A phenylalanine on a helix near the target's C-terminus lies among tyrosine, histidine and arginine side chains, giving this site both greasy and polar character. The target is a phosphoglycerate mutase from the Bacteroidota/Chlorobiota group, and the design is a 67-residue minibinder. All structures and binding outcomes here are computed, and none has been measured.

Target: MDLYFLRHTTVAVDNDVCYGQTEIPVASSFLQEAADTMKLVPDKMHAVYFSSPTRRCIQLAEFISKRPAMQDDRLADLNFGAWERKKWDEIEEQQLESWMSDVIYQAPPDGESYEQLILRIKDFFEEIIMKNYKTVVISTHASVIRAILSYVLEIPYHRTFDMQIAFGSITKISVDGQSITVEYINRV

Starting binder: MSAFEEALEGYRKFRRLFDKYFKKREKSGEDSEDERFALALFEERFRDFLEAFENALNELEEEEEDK

Predicted structure:
């Protein structure tokens, strides 16, 4: 099984707001960026397409597949809860300081922790690799791609920031029985 | 205030909080992977903003060339 993890294309310039699951439109360069990403996806006519429910991810998946993608909530970005759509400087300093001291286990108010994100991504990945799919294309977010890499490589989540995951990039993982190989990271 | 200046202020706020906390731990001789994680998350968001900003500037240049 070949899995192609796509990071959505460049977002429009907006105020520096906190967004995870907040809807932010793509940049006007979407068609060119999506076309470039599509050239790197083999077997695109026969692949199975999954997407984060966020519009920016759906747009990329459906541009490539030319049909509706299967949405999965486990592929969503971190839920920042009450911090969604706030400017970073509008968030209370005590809340930010507390969160920064324990980012893996602390959630923003009404949000989710990175531990919760990692667990739902693990659950998605373990389910998909048990299917009989030949080629899977997954349109998602950098946080999700980092969670997959952390799981497959058995490294702490924060170490995944030693790898860049650019807008419109592809990360390929192959699964053959019990063998899991990271074929490439951040191909553009 | 421009979107760039607002993003820069947000980044500086995060960094001031991080430096304050890091100095306390440096004096104790302990580094937290959570502190490095928090910094890495915010640096990624700032890099993403700069890429979006550069993309918008390139589109303006292309529009001028089409005139």
């Amino acid at each position: 099984m070949d899995l192609y993890f796509l990071r959505h294309t460049t977002v429009a310039v907006d105020n520096d707001v906190c967004y995870g699951q907040t809807e932010i439109p793509v940049a006007s360069s979407f068609l060119q960026e999506a076309a470039d990403t599509m050239k790197l996806v083999p077997d695109k006519m026969h692949a199975v397409y999954f997407s984060s429910p966020t519009r920016r991810c759906i747009q990329l998946a459906e541009f490539i597949s030319k049909r509706p993608a299967m949405q999965d909530d486990r592929l969503a970005d971190l839920n920042f809860g009450a911090w969604e759509r706030k400017k970073w400087d509008e968030i209370e300093e005590q809340q930010l300081e507390s969160w920064m001291s324990d980012v893996i286990y602390q959630a923003p108010p009404d949000g989710e922790s990175y531990e919760q994100l990692i667990l739902r991504i693990k659950d998605f990945f373990e389910e998909i690799i048990m299917k009989n799919y030949k080629t899977v294309v997954i349109s998602t977010h950098a946080s999700v791609i980092r969670a997959i890499l952390s799981y497959v490589l058995e490294i702490p989540y924060h170490r995944t920031f030693d790898m860049q995951i650019a807008f419109g990039s592809i990360t390929k993982i192959s699964v053959d029985g019990q063998s899991i190989t990271v074929e490439y990271i951040n191909r553009v | 205030m421009s979107a760039f200046e607002e993003a820069l202020e947000g980044y500086r706020k995060f960094r001031r909080l991080f430096d304050k906390y890091f100095k306390k731990r440096e004096k104790s001789g302990e580094d937290s992977e959570d502190e490095r994680f928090a910094l890495a998350l915010f640096e990624e968001r700032f890099r993403d903003f700069l890429e979006a900003f550069e993309n918008a500037l390139n589109e303006l240049e292309e529009e001028e060339e089409d005139k």

That phenylalanine is target F161. Every substitution is in the binder, and each round is compared with the current lead, initially the starting design.

## Round 1

What does E33D/R45M do?

Prediction: The variant performs about the same in silico, so the lead stays. On helix 2, D33 adds a hydrogen bond to target H158. M45 still touches target W88 but gives up arginine's contact with target F80 and its hydrogen bond to the target Y19 backbone. Gain and loss may offset each other.

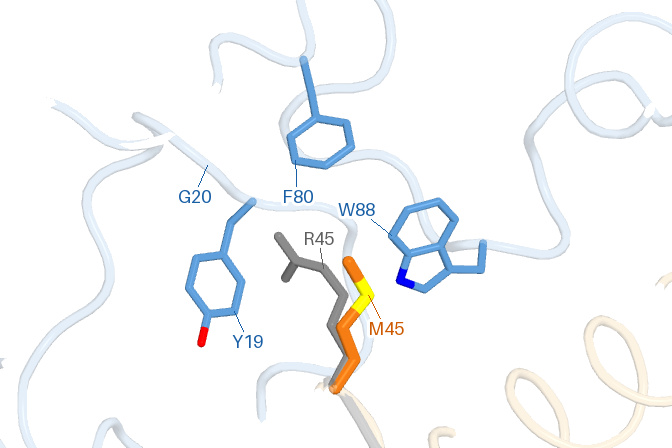
R45M near target Y19, F80 and W88, with the old side chain gray, the new one orange and target residues blue. Throughout, dashed lines are the polar contacts of just the one model drawn; only those that persist from model to model count as bonds in the text.

## Round 2

How does L17M/D48E fare?

Prediction: It is expected to be a far weaker binder, with no reliable placement on the target. In the lead, L17 on helix 1 rests against target E93 and L96, and D48 on helix 2 forms a salt bridge with target R7. Both replacements keep the general chemistry, so length or shape may matter.

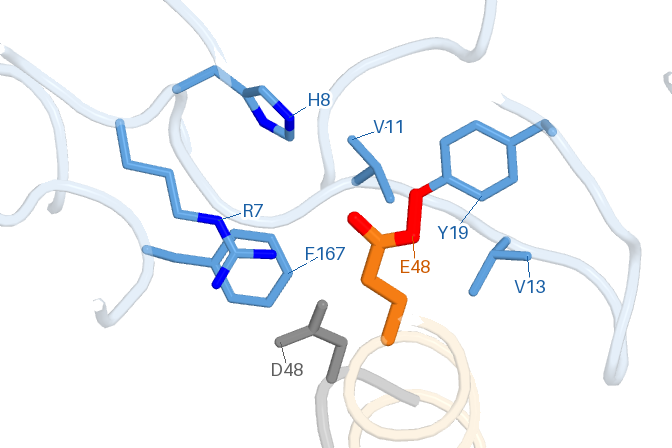
D48E near target R7, Y19 and F167.

## Round 3

What follows from D34E/F42V?

Prediction: The pair underperforms in silico, and its position is uncertain. Both residues are on helix 2. Glutamate preserves the negative charge that D34 holds near target D102, while valine removes the ring that meets target W88, possibly leaving a gap.

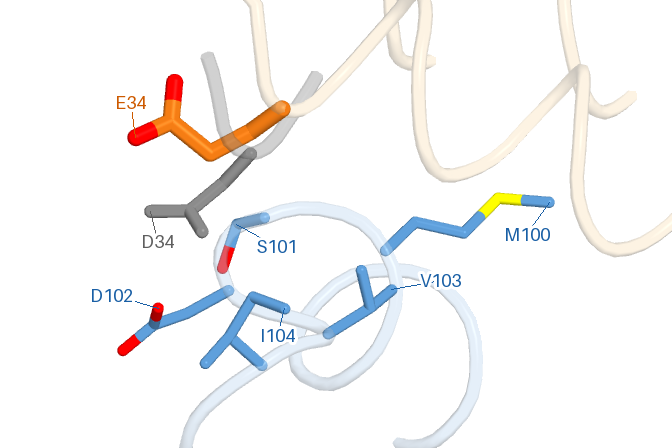
D34E beside target S101 and D102.

## Round 4

What about L17M/F37Y?

Prediction: A much weaker binder is expected, with no dependable model of the complex. The lead's F37, on helix 2, nestles among target V103, I104, Y114, Y157, H158 and F161. A hydroxyl may fit poorly there, but L17M has now appeared in two setbacks and could be responsible.

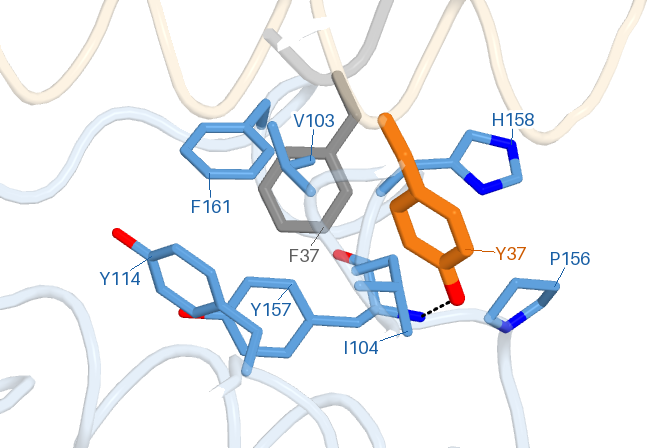
F37Y among target V103, I104, Y114, Y157, H158 and F161.

## Round 5

How does K13M/F49I compare?

Prediction: It underperforms badly in silico and finds no convincing fit. Methionine cannot make the hydrogen bonds that K13, on helix 1, donates to the backbone of target D89 and I91. F49 on helix 2 only grazes target V13, though its ring might also support the binder's fold.

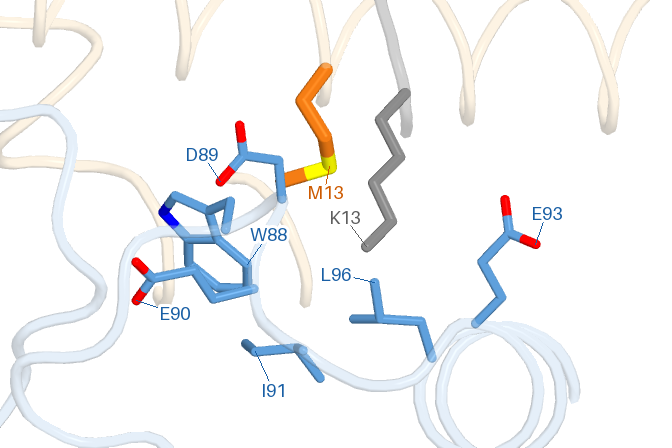
K13M near target D89 and I91, with the variant laid onto the earlier design's pose.

## Round 6

What is the effect of R36K/F53M?

Prediction: Expected binding is essentially unchanged, and neither substitution is kept. On helix 2, R36 has no consistent partner, and K36 merely brushes target H158. M53 meets target V13 more fully than phenylalanine does, and binder Y21 gains contact with target E97, without evident benefit.

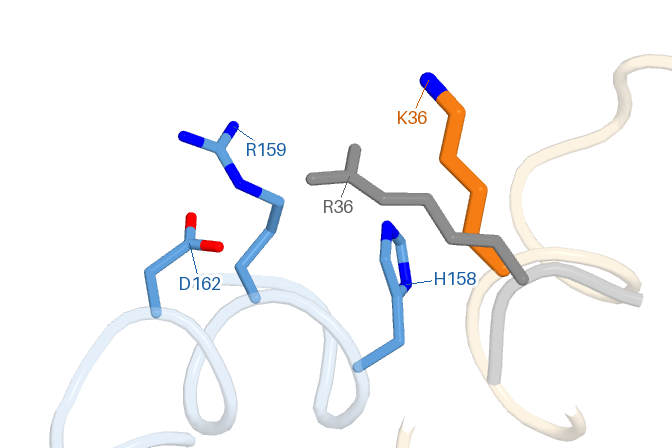
R36K near target H158, R159 and D162.

## Round 7

Where does K13D/E44M leave the design?

Prediction: It is expected to be a far weaker binder, and cannot be placed with confidence. Aspartate replaces a hydrogen-bond donor with a negative charge beside target D89. Methionine removes the salt bridge from E44, on helix 2, to target R146. Either could be costly.

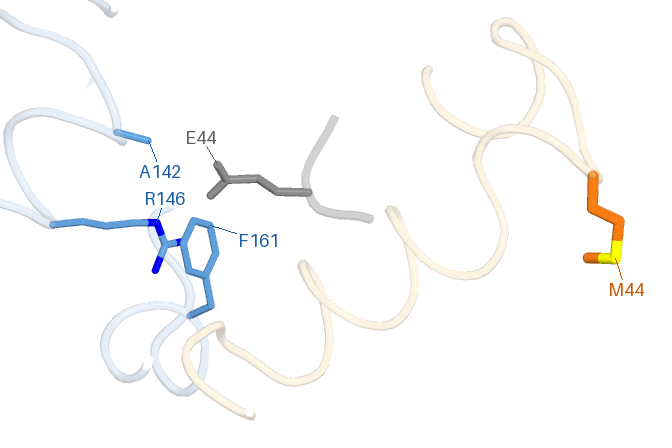
E44M near target R146 and F161, with the variant laid onto the earlier design's pose.

## Round 8

What happens with A3R/N55R?

Prediction: The variant is roughly level in silico, leaving the lead in place. Position 3, at the start of helix 1, shifts from skimming target V13 to skimming target N15. On helix 2, R55 trades a hydrogen bond to target S29 for one to target T10 and reaches target E33, apparently an even exchange.

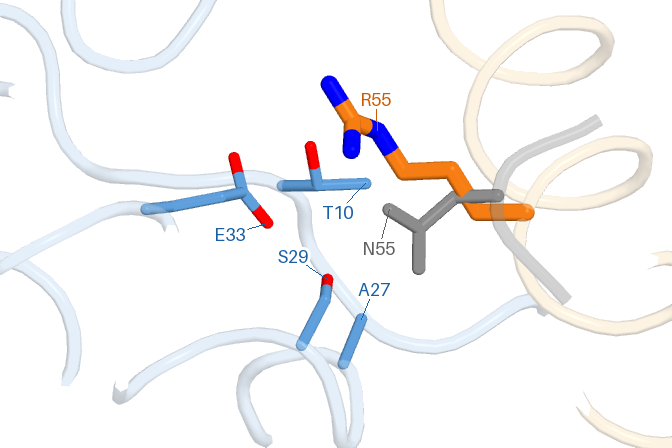
N55R near target T10, S29 and E33.

## Round 9

How does D34S/E35L perform?

Prediction: It outperforms in silico and becomes the current lead. Serine removes the negative charge beside target D102 and hydrogen-bonds to the backbone of target M100, D102 and V103. Next along helix 2, leucine replaces a glutamate lacking any regular partner and settles against target M100. Binder Y21 also gains a hydrogen bond to target E97. Both relief of repulsion and added nonpolar contact plausibly help.

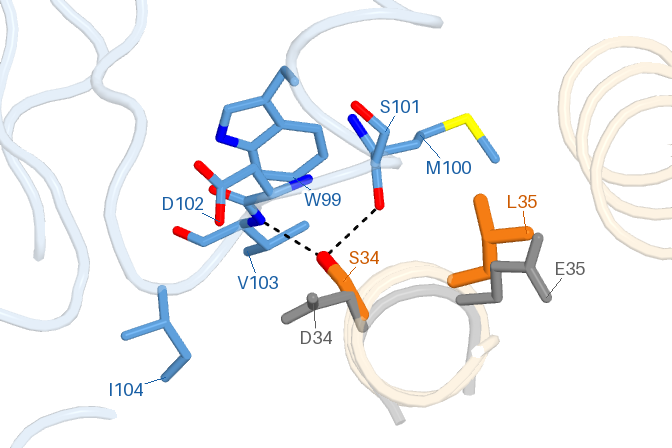
D34S/E35L beside target M100, S101, D102 and V103.

## Round 10

What does L35E/F42Y bring?

Prediction: A much weaker binder is expected, with no trustworthy pose. Glutamate takes away the leucine that covers target M100, and tyrosine adds a hydroxyl to the ring beside target W88. This pair alone cannot show which matters more.

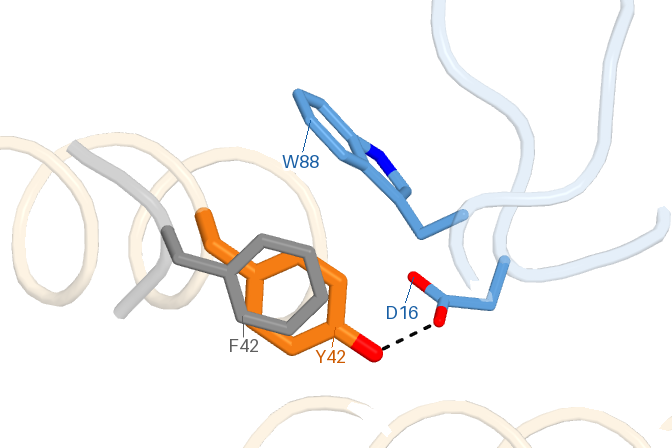
F42Y near target D16 and W88.

## Round 11

How does A40Y/F49V turn out?

Prediction: It underperforms heavily in silico, and its placement is unresolved. A40 on helix 2 lies against target F161, where tyrosine may be too bulky. Valine shrinks the side chain that now rests on target V13.

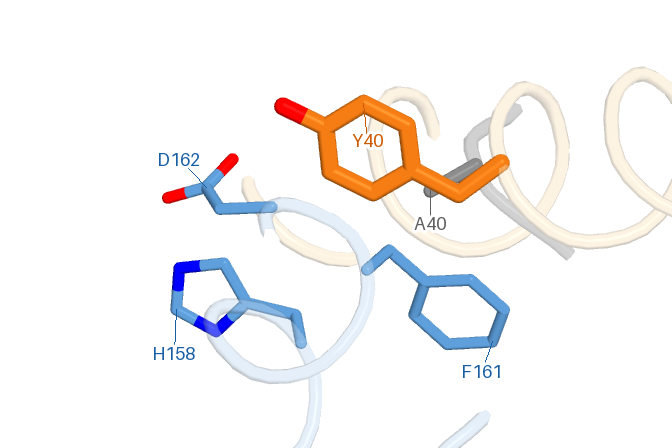
A40Y near target H158, F161 and D162.

## Round 12

What comes of L41I/N55I?

Prediction: This is expected to be a stronger binder, and it takes over as the current lead. On helix 2, I41 keeps leucine's partners, target W99, Y114 and F161. I55 lies against target T10 and S29, giving up the hydrogen bond to the latter. Binder L35 gains a backbone hydrogen bond with target M100, while binder E59 loses its bond to the target S29 backbone. A snugger nonpolar fit is possible, but the contacts do not clearly explain the gain.

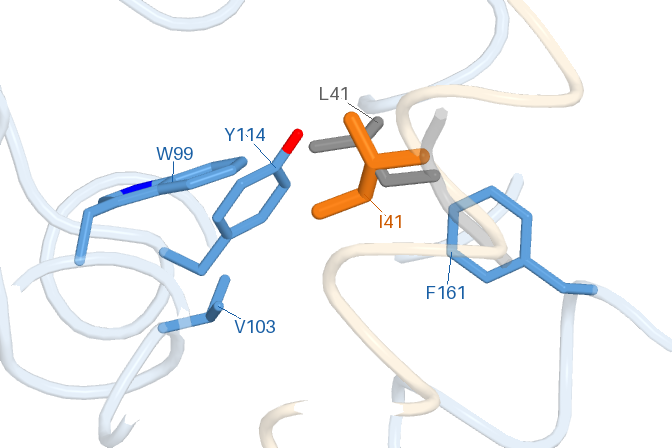
L41I among target W99, V103, Y114 and F161.

## Round 13

What does A7K/D48Q change?

Prediction: The design underperforms by a wide margin in silico. Q48 still touches target F167 but loses the salt bridge to target R7. On helix 1, position 7 leaves target D16, and the lysine hydrogen-bonds to target N15 and the D14 backbone. Binder E6 loses its salt bridge to target K87, and binder F49 and A52 leave target V13. These losses seem to outweigh the new bonds.

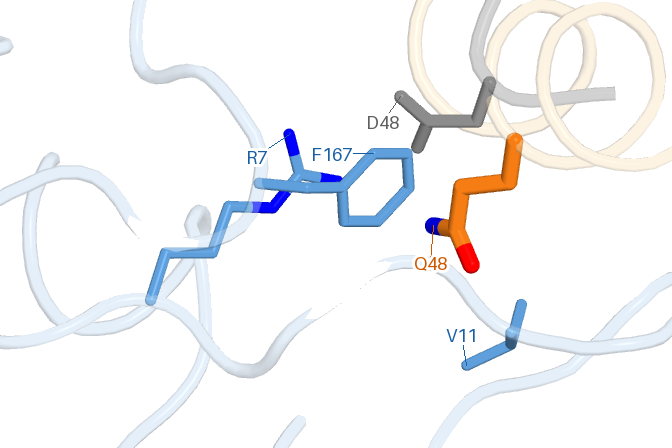
D48Q near target R7, V11 and F167.

## Round 14

How does F37Y/E51R measure up?

Prediction: It is expected to be a weaker binder. Y37 hydrogen-bonds to target H158 and still meets target V103 and I104, but loses target Y114, Y157 and F161. On helix 2, R51 touches target F167 just as glutamate does. Poorer seating of the ring is the likelier cause, though the charge reversal may contribute.

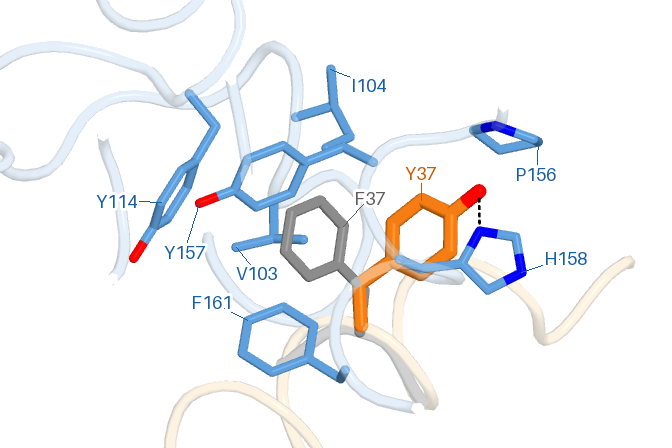
F37Y among target V103, I104, Y114, Y157, H158 and F161.

## Round 15

What results from K20R/F42Y?

Prediction: The pair outperforms in silico and is the new lead. On helix 1, R20 forms a salt bridge with target E93, where lysine has no lasting contact. Y42 stays against target W88 and hydrogen-bonds to target D16. Hydrogen bonds also appear from binder E6 to target N15 and from binder Y21 to target E93. Tyrosine is evidently tolerated here, which points toward L35E in round 10, although the surrounding sequence differs.

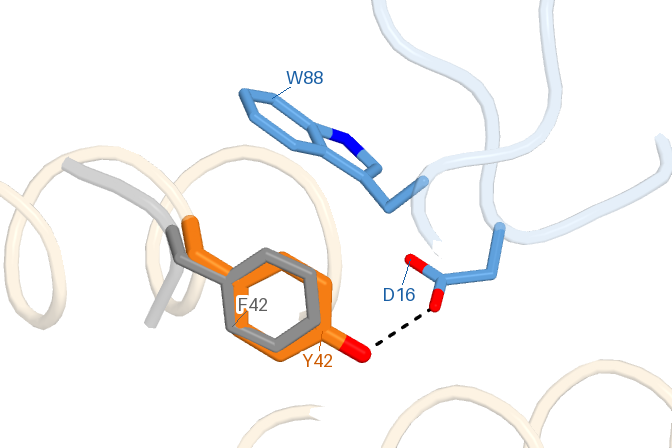
F42Y near target D16 and W88.

## Round 16

What about E6R/E33F?

Prediction: A weaker binder is expected, so the lead stands. On helix 1, R6 loses the hydrogen bond to target N15 and turns a salt bridge with target K87 into a meeting of positive charges. F33 touches target H158 but cannot keep glutamate's hydrogen bond to it. Binder Y21 also loses its bond to target E93.

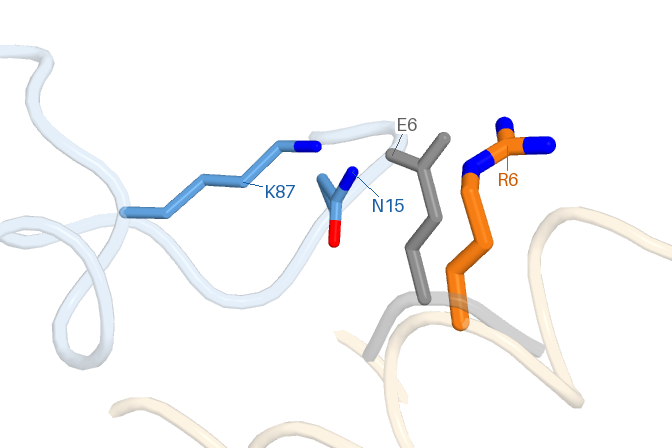
E6R near target N15 and K87.

## What the predictions favor

The best design is the round 15 lead, carrying K20R/D34S/E35L/L41I/F42Y/N55I. It has a confidently modelled interface and is expected to be a far stronger binder than the start.

Final binder: MSAFEEALEGYRKFRRLFDRYFKKREKSGEDSESLRFALAIYEERFRDFLEAFEIALNELEEEEEDK

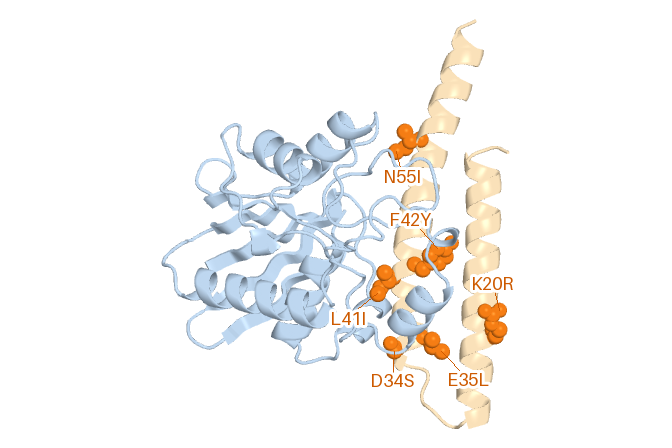
The final complex, with the target pale blue, the binder pale orange and side chains that differ from the start as orange spheres.

Substitutions were always paired, so individual preferences are inferences. The predictions favor a nonpolar face on binder helix 2: phenylalanine at 37, a small residue at 40 and isoleucine at 41 around target F161, and leucine at 35 on target M100. They also favor small, neutral serine at 34 for the backbone near target D102, tyrosine at 42 between target W88 and D16, and isoleucine at 55 by target T10.

Around that face, complementary charges are preferred: binder D48 with target R7, binder E44 with target R146, binder E6 with target K87, binder K13 by target D89 and binder R20 with target E93.

Avoid breaking those pairings, placing an acid at 34 or 35, or adding a hydroxyl at 37. Treat methionine at 17 and smaller side chains at 49 with caution, since both appear only in designs expected to be much weaker binders.